Side-chain preferences of a nanobody directed at an ATPase

The target was an ATPase, represented by a sequence that may be a single domain of the protein. The site combined a stretch of β-strand with neighboring helix and loop residues, and the binder was a nanobody (VHH). All structures and outcomes described here were predicted from computer models of the two proteins together, and none was measured.

Target sequence: MATTTKNRFYDYVQENLNKYVEVHSYFSSCPLYGEIIEADSLSITLCSRYIDESNPTLNETYTLYLPLSSIISIRTL

Starting nanobody: QWQLVESGGGLVQAGGSLRLSCTASGFTVSSNAIAWYRQTAGNEREWVAFIVSGGRTDYAKSVKGRFTISRDNAKNTVYLQMNSLKPEDTAVYYCATSDDDVLYDEHDLYWGQGTPVTVSS

Computed backbone of the complex, before any changes:
């Protein structure tokens, strides 16, 4: 089984850098999705894409900063 | 060795109520996030509710207003009070915990054995 240390978050995000995740956060009523592109022991940065199928010229990539204190759950997809 | 034991499941008619219990051993429920998940046949486990070490709670949209998660530290037990039950609530209910206040991937959580709940119309 997993360790019992308070470093669990850091280990998780380092193991899953550049992976697509689903995050539930106190900052949003909806799940957040994106790739973990940066992380430290207290936060992650997700890279998400907006896709407009009716007008692809409006497609864009954006980043979301999520502090650990805002995170309820995180899982790889 | 950490263990979680669910109890309180059973058969209940729609509109009824049921209280599930999750009793921990090997750790203190006030020190870790504890969550309830549920699973229907052929589907992935669905998050239902959690309570973090500081006592803050949150709920899935499908159960908000009907289910209440609470904690009794003296009994080292977390409860899920389920009111206004619907046939859609039929599932095996599991409690789970992690090493801290964040709930990680399914295979990284500590799981109980589950308690089945059937809601008949």
């Amino acid at each position: 089984m997993a360790t019992t240390t308070k470093n669990r978050f850091y280990d998780y995000v380092q193991e899953n850098l550049n992976k697509y995740v689903e995050v539930h956060s106190y900052f949003s009523s909806c799940p957040l999705y994106g790739e973990i592109i940066e992380a430290d022991s207290l936060s992650i940065t997700l890279c998400s894409r907006y896709i407009d199928e009716s007008n692809p010229t409006l497609n864009e990539t954006y980043t979301l900063y999520l502090p650990l204190s805002s995170i309820i759950s995180i899982r790889t997809l | 060795q950490w263990q979680l034991v669910e109890s309180g499941g059973g058969l209940v008619q729609a509109g009824g109520s049921l209280r599930l219990s999750c009793t921990a051993s090997g750790f203190t429920v006030s020190s870790n996030a504890i969550a309830w998940y549920r699973q229907t046949a052929g589907n992935e486990r669905e998050w239902v509710a959690f309570i973090v070490s500081g006592g803050r709670t949150d709920y899935a949209k499908s159960v908000k207003g009907r289910f209440t998660i609470s904690r009794d530290n003296a009994k080292n037990t977390v409860y899920l009070q389920m009111n206004s039950l619907k046939p859609e609530d039929t599932a095996v209910y599991y409690c789970a915990t992690s090493d801290d206040d964040v709930l990680y991937d399914e295979h990284d959580l500590y799981w109980g054995q589950g308690t089945p709940v059937t809601v008949s119309s």

Residues are numbered sequentially along each chain, without an antibody numbering scheme. In the starting model, the nanobody's CDR3 ran along the target strand from Ile72 to Thr76 and reached the target's helical Arg8, Phe9 and Tyr12, while CDR2 met target Ile72 and the loop residue Tyr26. Each mutant was compared with its parent, the best design up to that point.

Y104N changed the CDR3 tyrosine that lay against target Arg8, Phe9, Tyr12 and Ile74 and hydrogen-bonded to the backbone of Phe9. The mutation was predicted to be severely damaging, and the mutant could not be placed reliably on the target. Asparagine can form hydrogen bonds, but was probably too short to reach the same partner or fill the ring's space.

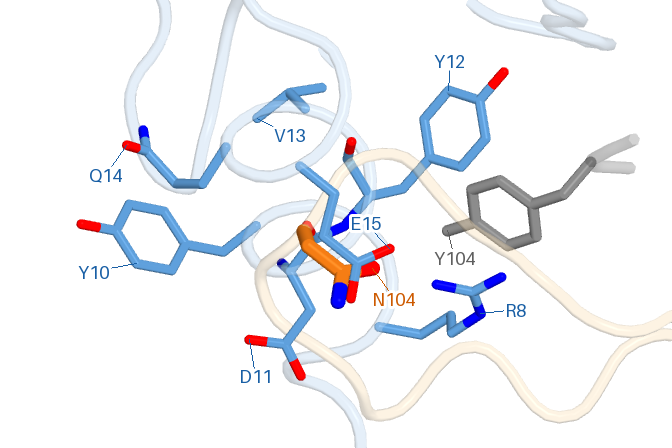
Y104N laid onto the parent's pose, with the old side chain in gray, the new one in orange and target residues, including Arg8 and Tyr12, in blue. In every panel, a dashed line is a polar contact in that particular model; the discussion ignores those that don't recur across predictions.

Y104K put a long, flexible cation in place of the same ring, between the target's helix and strand. This too was highly damaging in the prediction, leaving no dependable binding mode. Lysine lacks a flat packing face, and its charge may have been unwelcome beside target Arg8.

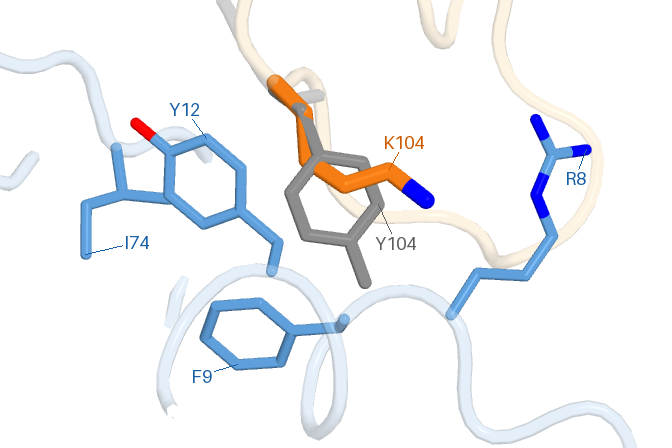
Y104K with target Arg8, Phe9, Tyr12 and Ile74.

L103S altered the adjacent CDR3 leucine, which rested on target Ser73 and made main-chain hydrogen bonds to the backbone of Ile72 and Ile74. The predicted damage was large, and no convincing complex emerged. Serine has the same backbone groups, which suggested that these bonds needed support from side-chain packing.

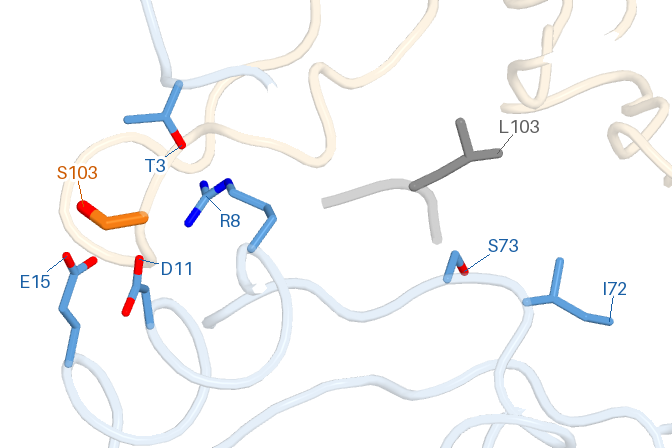
L103S superposed on the parent's pose, with target residues including Ile72 and Ser73.

S31I made a CDR1 serine, which had no persistent contact with the target, larger and hydrophobic. It was predicted to be tolerated, with essentially no change, and the parent was retained. Isoleucine found no steady partner either, as expected for a position outside the interface.

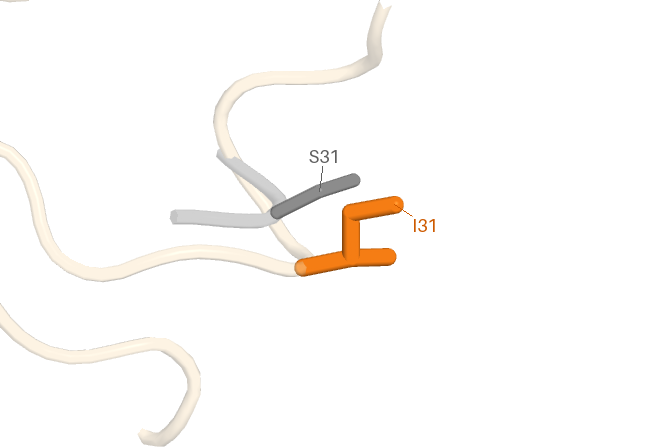
S31I, with no target residue near enough to be drawn.

V102G removed the side chain of a CDR3 valine that only grazed target Leu68 and the run from Ile71 to Ile74. Modeling marked the mutation as severely damaging and left the nanobody's placement uncertain. Such light contacts hardly explained the loss, but the flexibility of glycine may have loosened the backbone leading into binder Leu103 and Tyr104.

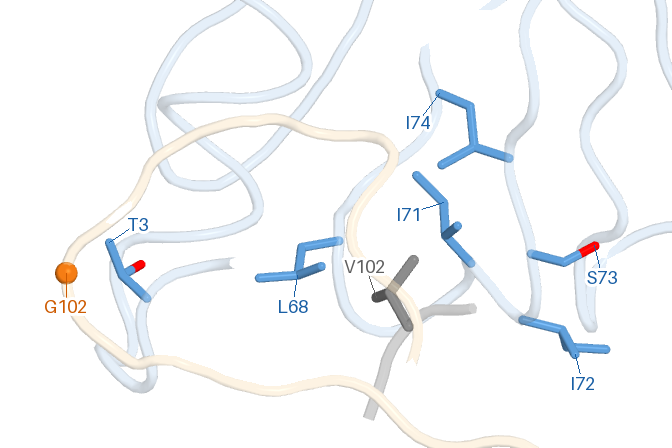
V102G laid onto the parent's pose, with target residues including Leu68 and Ile71 to Ile74.

Y104F kept the ring that met the target helix but deleted the hydroxyl, the likely donor to the backbone of target Phe9. It was predicted to be strongly damaging. No trustworthy pose was obtained, suggesting that an aromatic ring alone was insufficient here.

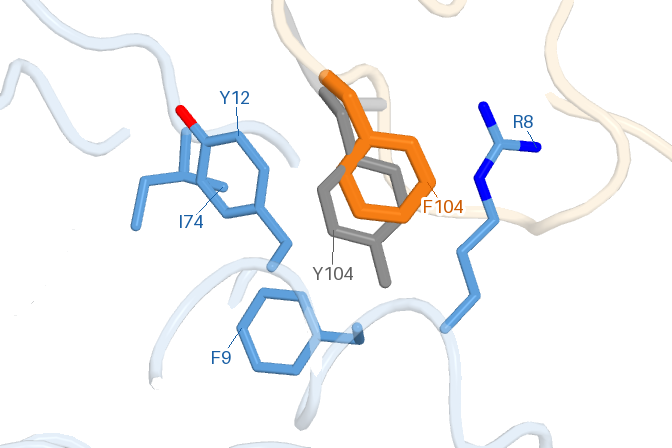
Y104F among target Arg8, Phe9, Tyr12 and Ile74.

F50S exchanged a CDR2 phenylalanine, packed against target Ile72, for a small polar residue. The mutation was predicted to be advantageous, and this mutant became the parent. Ser50 merely brushed Ile72, but the nanobody's framework Trp47 now settled against it. Removing one bulky ring may have let another make a better hydrophobic contact.

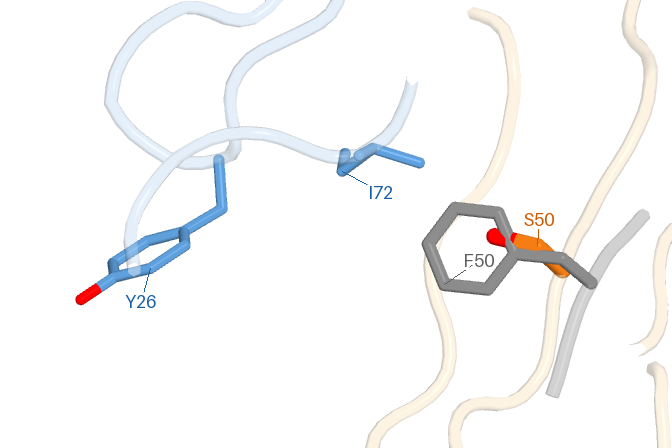
F50S with target Tyr26 and Ile72.

D100G, made on the F50S parent, removed a CDR3 aspartate in glancing contact with target Arg8 and Phe9. The computed effect was damaging. Glycine held no steady contact, and the cost may have come from a more mobile loop or from losing a negative charge near Arg8.

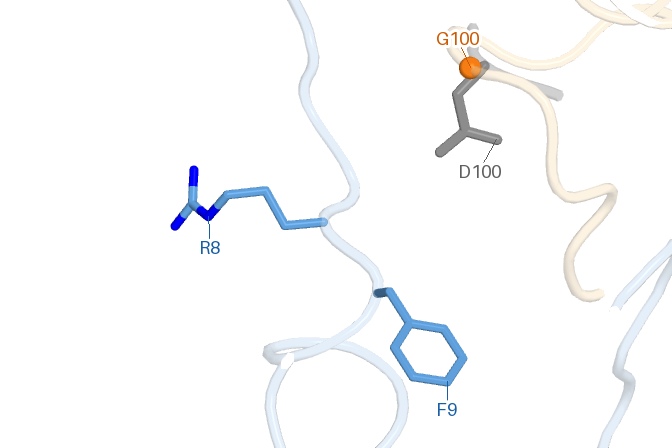
D100G with target Arg8 and Phe9.

R56F replaced the CDR2 arginine that leaned on target Tyr26. The prediction was that it would be very damaging. Although two aromatic rings can pack well, Phe56 made no lasting contact with the target. Its rigid side chain perhaps could not follow the path by which arginine reached the tyrosine.

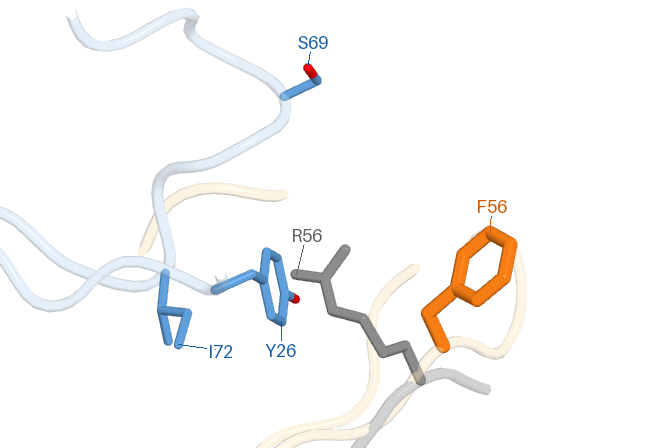
R56F with target Tyr26, Ser69 and Ile72.

Y104F was then made on the F50S parent, again altering the tyrosine bonded to the backbone of target Phe9. It remained severely damaging in the prediction, with no well-defined complex. The change around target Ile72 evidently did not compensate for the missing hydroxyl.

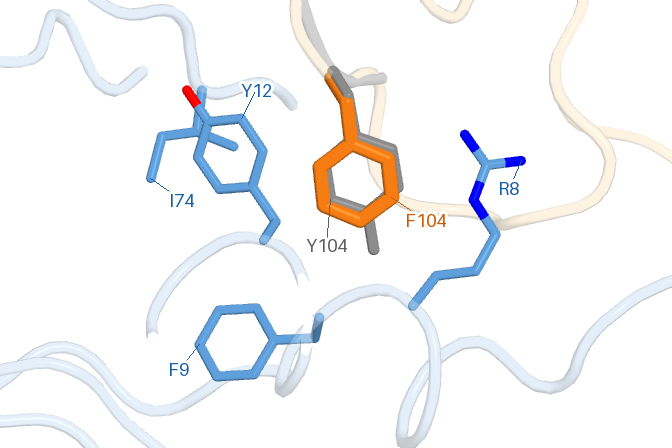
Y104F in the F50S background, with target Arg8, Phe9, Tyr12 and Ile74.

L103I substituted an isomer for the leucine that paired with the target strand and touched Ser73. This was predicted to be highly damaging, and the mutant had no reliable pose. Since size and hydrophobicity were preserved, shape was the likely cause. Isoleucine branches next to the main chain, where it may have crowded the paired backbones.

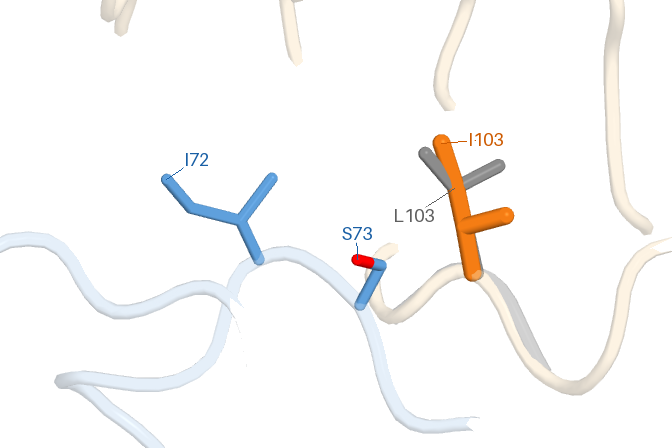
L103I with target Ile72 and Ser73.

R56I placed a shorter aliphatic group where the nanobody's arginine met target Tyr26. Its predicted effect was damaging, though less so than that of R56F. Ile56 still lay against Tyr26, joined by binder Val52, and binder Asp108 gained packing with target Arg8, but Trp47 lost its hold on target Ile72. The added contacts apparently did not repay that loss, or the loss of a possible cation–π attraction between arginine and tyrosine.

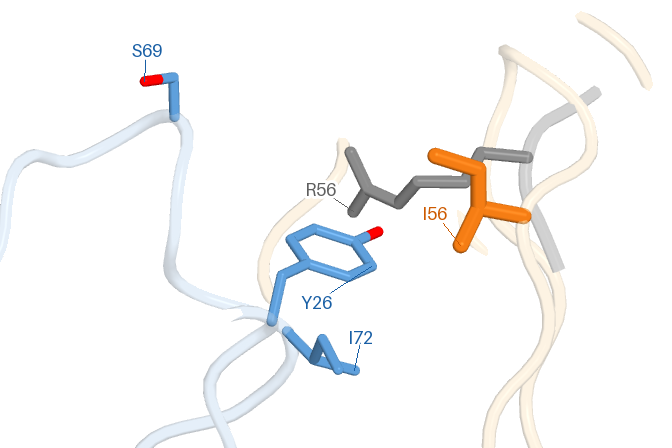
R56I with target Tyr26, Ser69 and Ile72.

Y104D introduced a carboxylate in place of the ring that contacted target Arg8, Phe9, Tyr12 and Ile74. The models found it severely damaging and gave no credible docking arrangement. Any attraction to Arg8 was presumably outweighed by lost packing, and a charged aspartate cannot donate a hydrogen bond as tyrosine does.

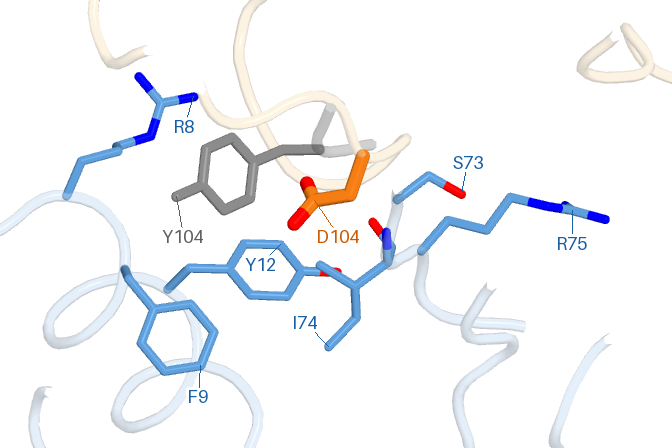
Y104D superposed on the parent's pose, with target residues including Arg8, Phe9, Tyr12 and Ile74.

V52N gave an amide to a CDR2 position where valine had no steady partner on the target. Predicted to be advantageous, it was carried forward to make F50S/V52N the parent. Asn52 hydrogen-bonded to target Tyr26, and binder Asp58 came to rest against the same residue. The gain plausibly arose from a polar interaction that valine could not offer.

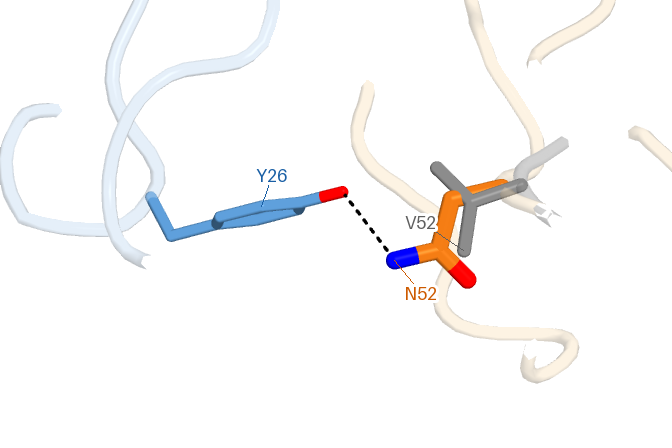
V52N with target Tyr26.

D101W put a large indole at a CDR3 aspartate that lightly touched target Ile71 and Ile72. Heavy damage was predicted, and the mutant's position on the target was unresolved. The parent's sparse contacts did not account for this, although the added bulk or lost charge may have disturbed the loop.

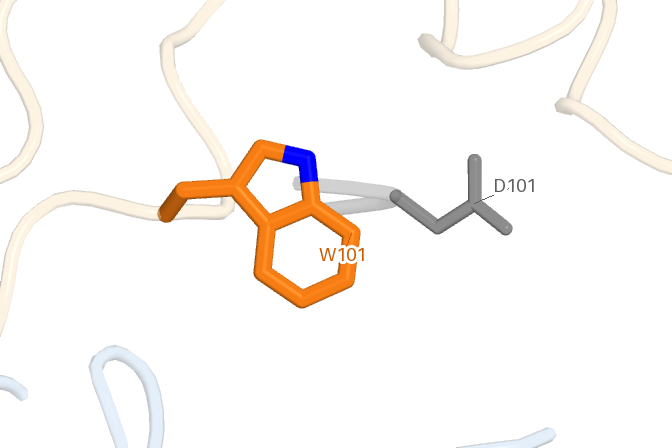
D101W laid onto the parent's pose, with no target residue close enough to be drawn.

Y104F was next made on F50S/V52N, where the tyrosine kept its packing and its bond to the backbone of target Phe9. Once more it was predicted to be strongly damaging, but this time the complex could be interpreted. Phe104 still contacted target Arg8, Phe9, Tyr12 and Ile74 and lacked only the hydrogen bond. Binder Asp100 now bonded to the Phe9 backbone, and binder Val102 pressed on target Phe9 and Ser73, without making up the deficit. This supported the inference that the hydroxyl itself mattered.

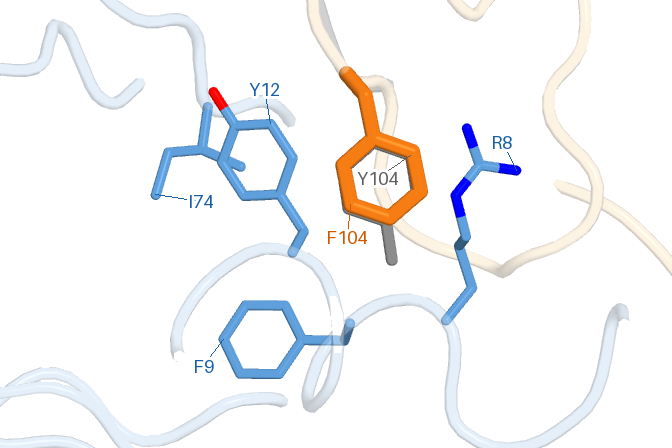
Y104F in the F50S/V52N background, with target Arg8, Phe9, Tyr12 and Ile74.

L103W enlarged the CDR3 residue that sat on target Ser73 and paired with the backbone of Ile72 and Ile74. The computed outcome was very damaging, with no secure placement of the nanobody. The fused rings were probably too large to fit while the two main chains stayed together.

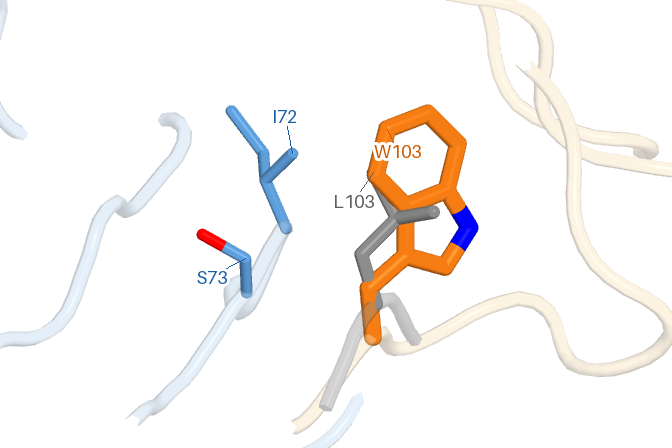
L103W with target Ile72 and Ser73.

V102I added one carbon to the CDR3 valine, which in this parent packed against target Ile71. The mutation was predicted to be tolerated but brought no clear benefit, so valine stayed. Ile102 reached target Phe9 and Leu68 as well as Ile71. The wider contact made little difference, perhaps because either β-branched residue was enough to brace the loop.

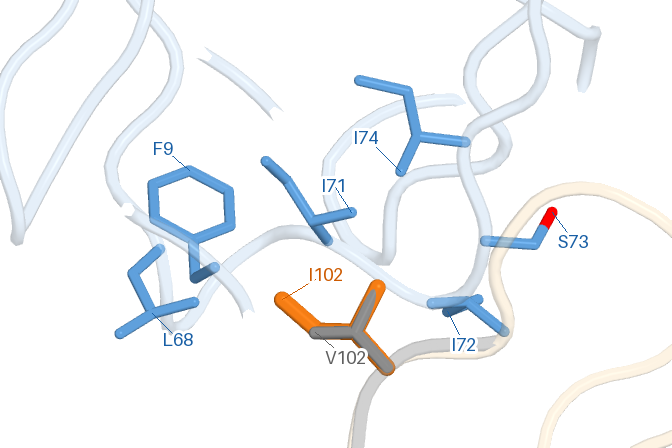
V102I with target Phe9, Leu68 and Ile71 to Ile74.

L103F placed a single aromatic ring at the leucine that touched target Ser73 and bonded to the strand's backbone. It was predicted to be advantageous and was kept. Phe103 preserved the main-chain bonds to target Ile72 and Ile74 and now packed against Ile72 as well as Ser73. Unbranched at the β-carbon like leucine, and smaller than tryptophan, it seemed to add hydrophobic contact without forcing the backbones apart.

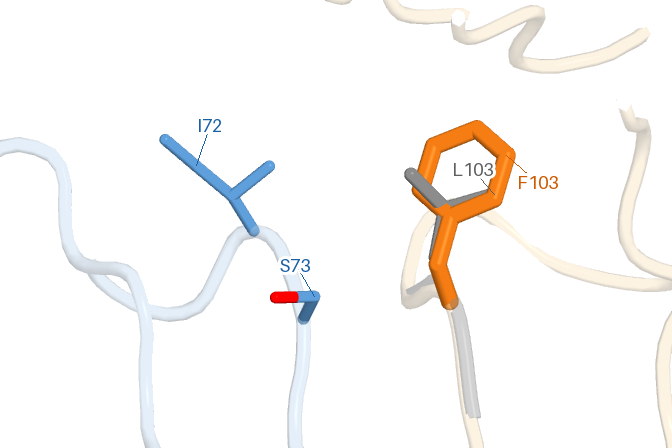
L103F with target Ile72 and Ser73.

The best design overall was F50S/V52N/L103F, which was predicted to be far better than the starting nanobody and had a confidently modeled interface.

Final nanobody: QWQLVESGGGLVQAGGSLRLSCTASGFTVSSNAIAWYRQTAGNEREWVASINSGGRTDYAKSVKGRFTISRDNAKNTVYLQMNSLKPEDTAVYYCATSDDDVFYDEHDLYWGQGTPVTVSS

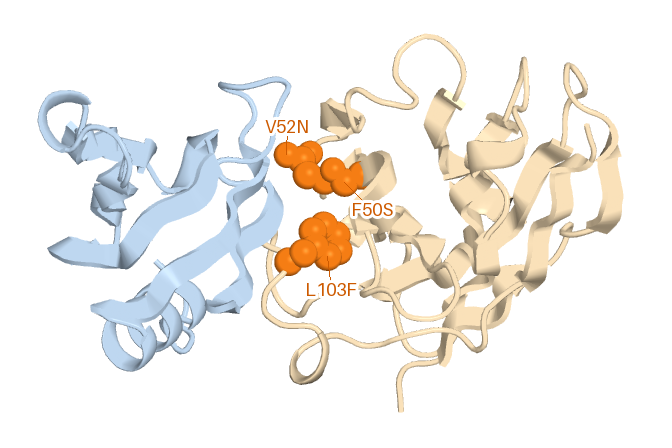
The whole final complex, with the target in pale blue, the nanobody in pale orange and the side chains of F50S/V52N/L103F as orange spheres.

The predictions favored a binder whose CDR3 paired with the target strand and packed against the adjoining helix. Position 104 called for tyrosine, apparently for both its ring and its hydroxyl. Position 103 did best with phenylalanine and accepted leucine, whereas serine, isoleucine and tryptophan were strongly disfavored. Valine or isoleucine suited position 102, and aspartate was preferred to glycine at 100 and to tryptophan at 101. Polar contacts, untested by mutation, surrounded this core in the final model: binder Asp105 hydrogen-bonded to target Tyr12 and Thr76, while binder Asp108 and Glu44 formed salt bridges with target Arg8 and Arg75, respectively.

Around target Tyr26 and Ile72, the predictions favored arginine over the hydrophobic residues tried at binder position 56, and a small serine at 50, which seemed to give Trp47 access to the target. Asparagine was preferred at 52, although its hydrogen bond to Tyr26 was not among the steady contacts of the final model. The changes to avoid were glycine or oversized rings in the contacting stretch of CDR3, β-branching at 103 and loss of the Tyr104 hydroxyl.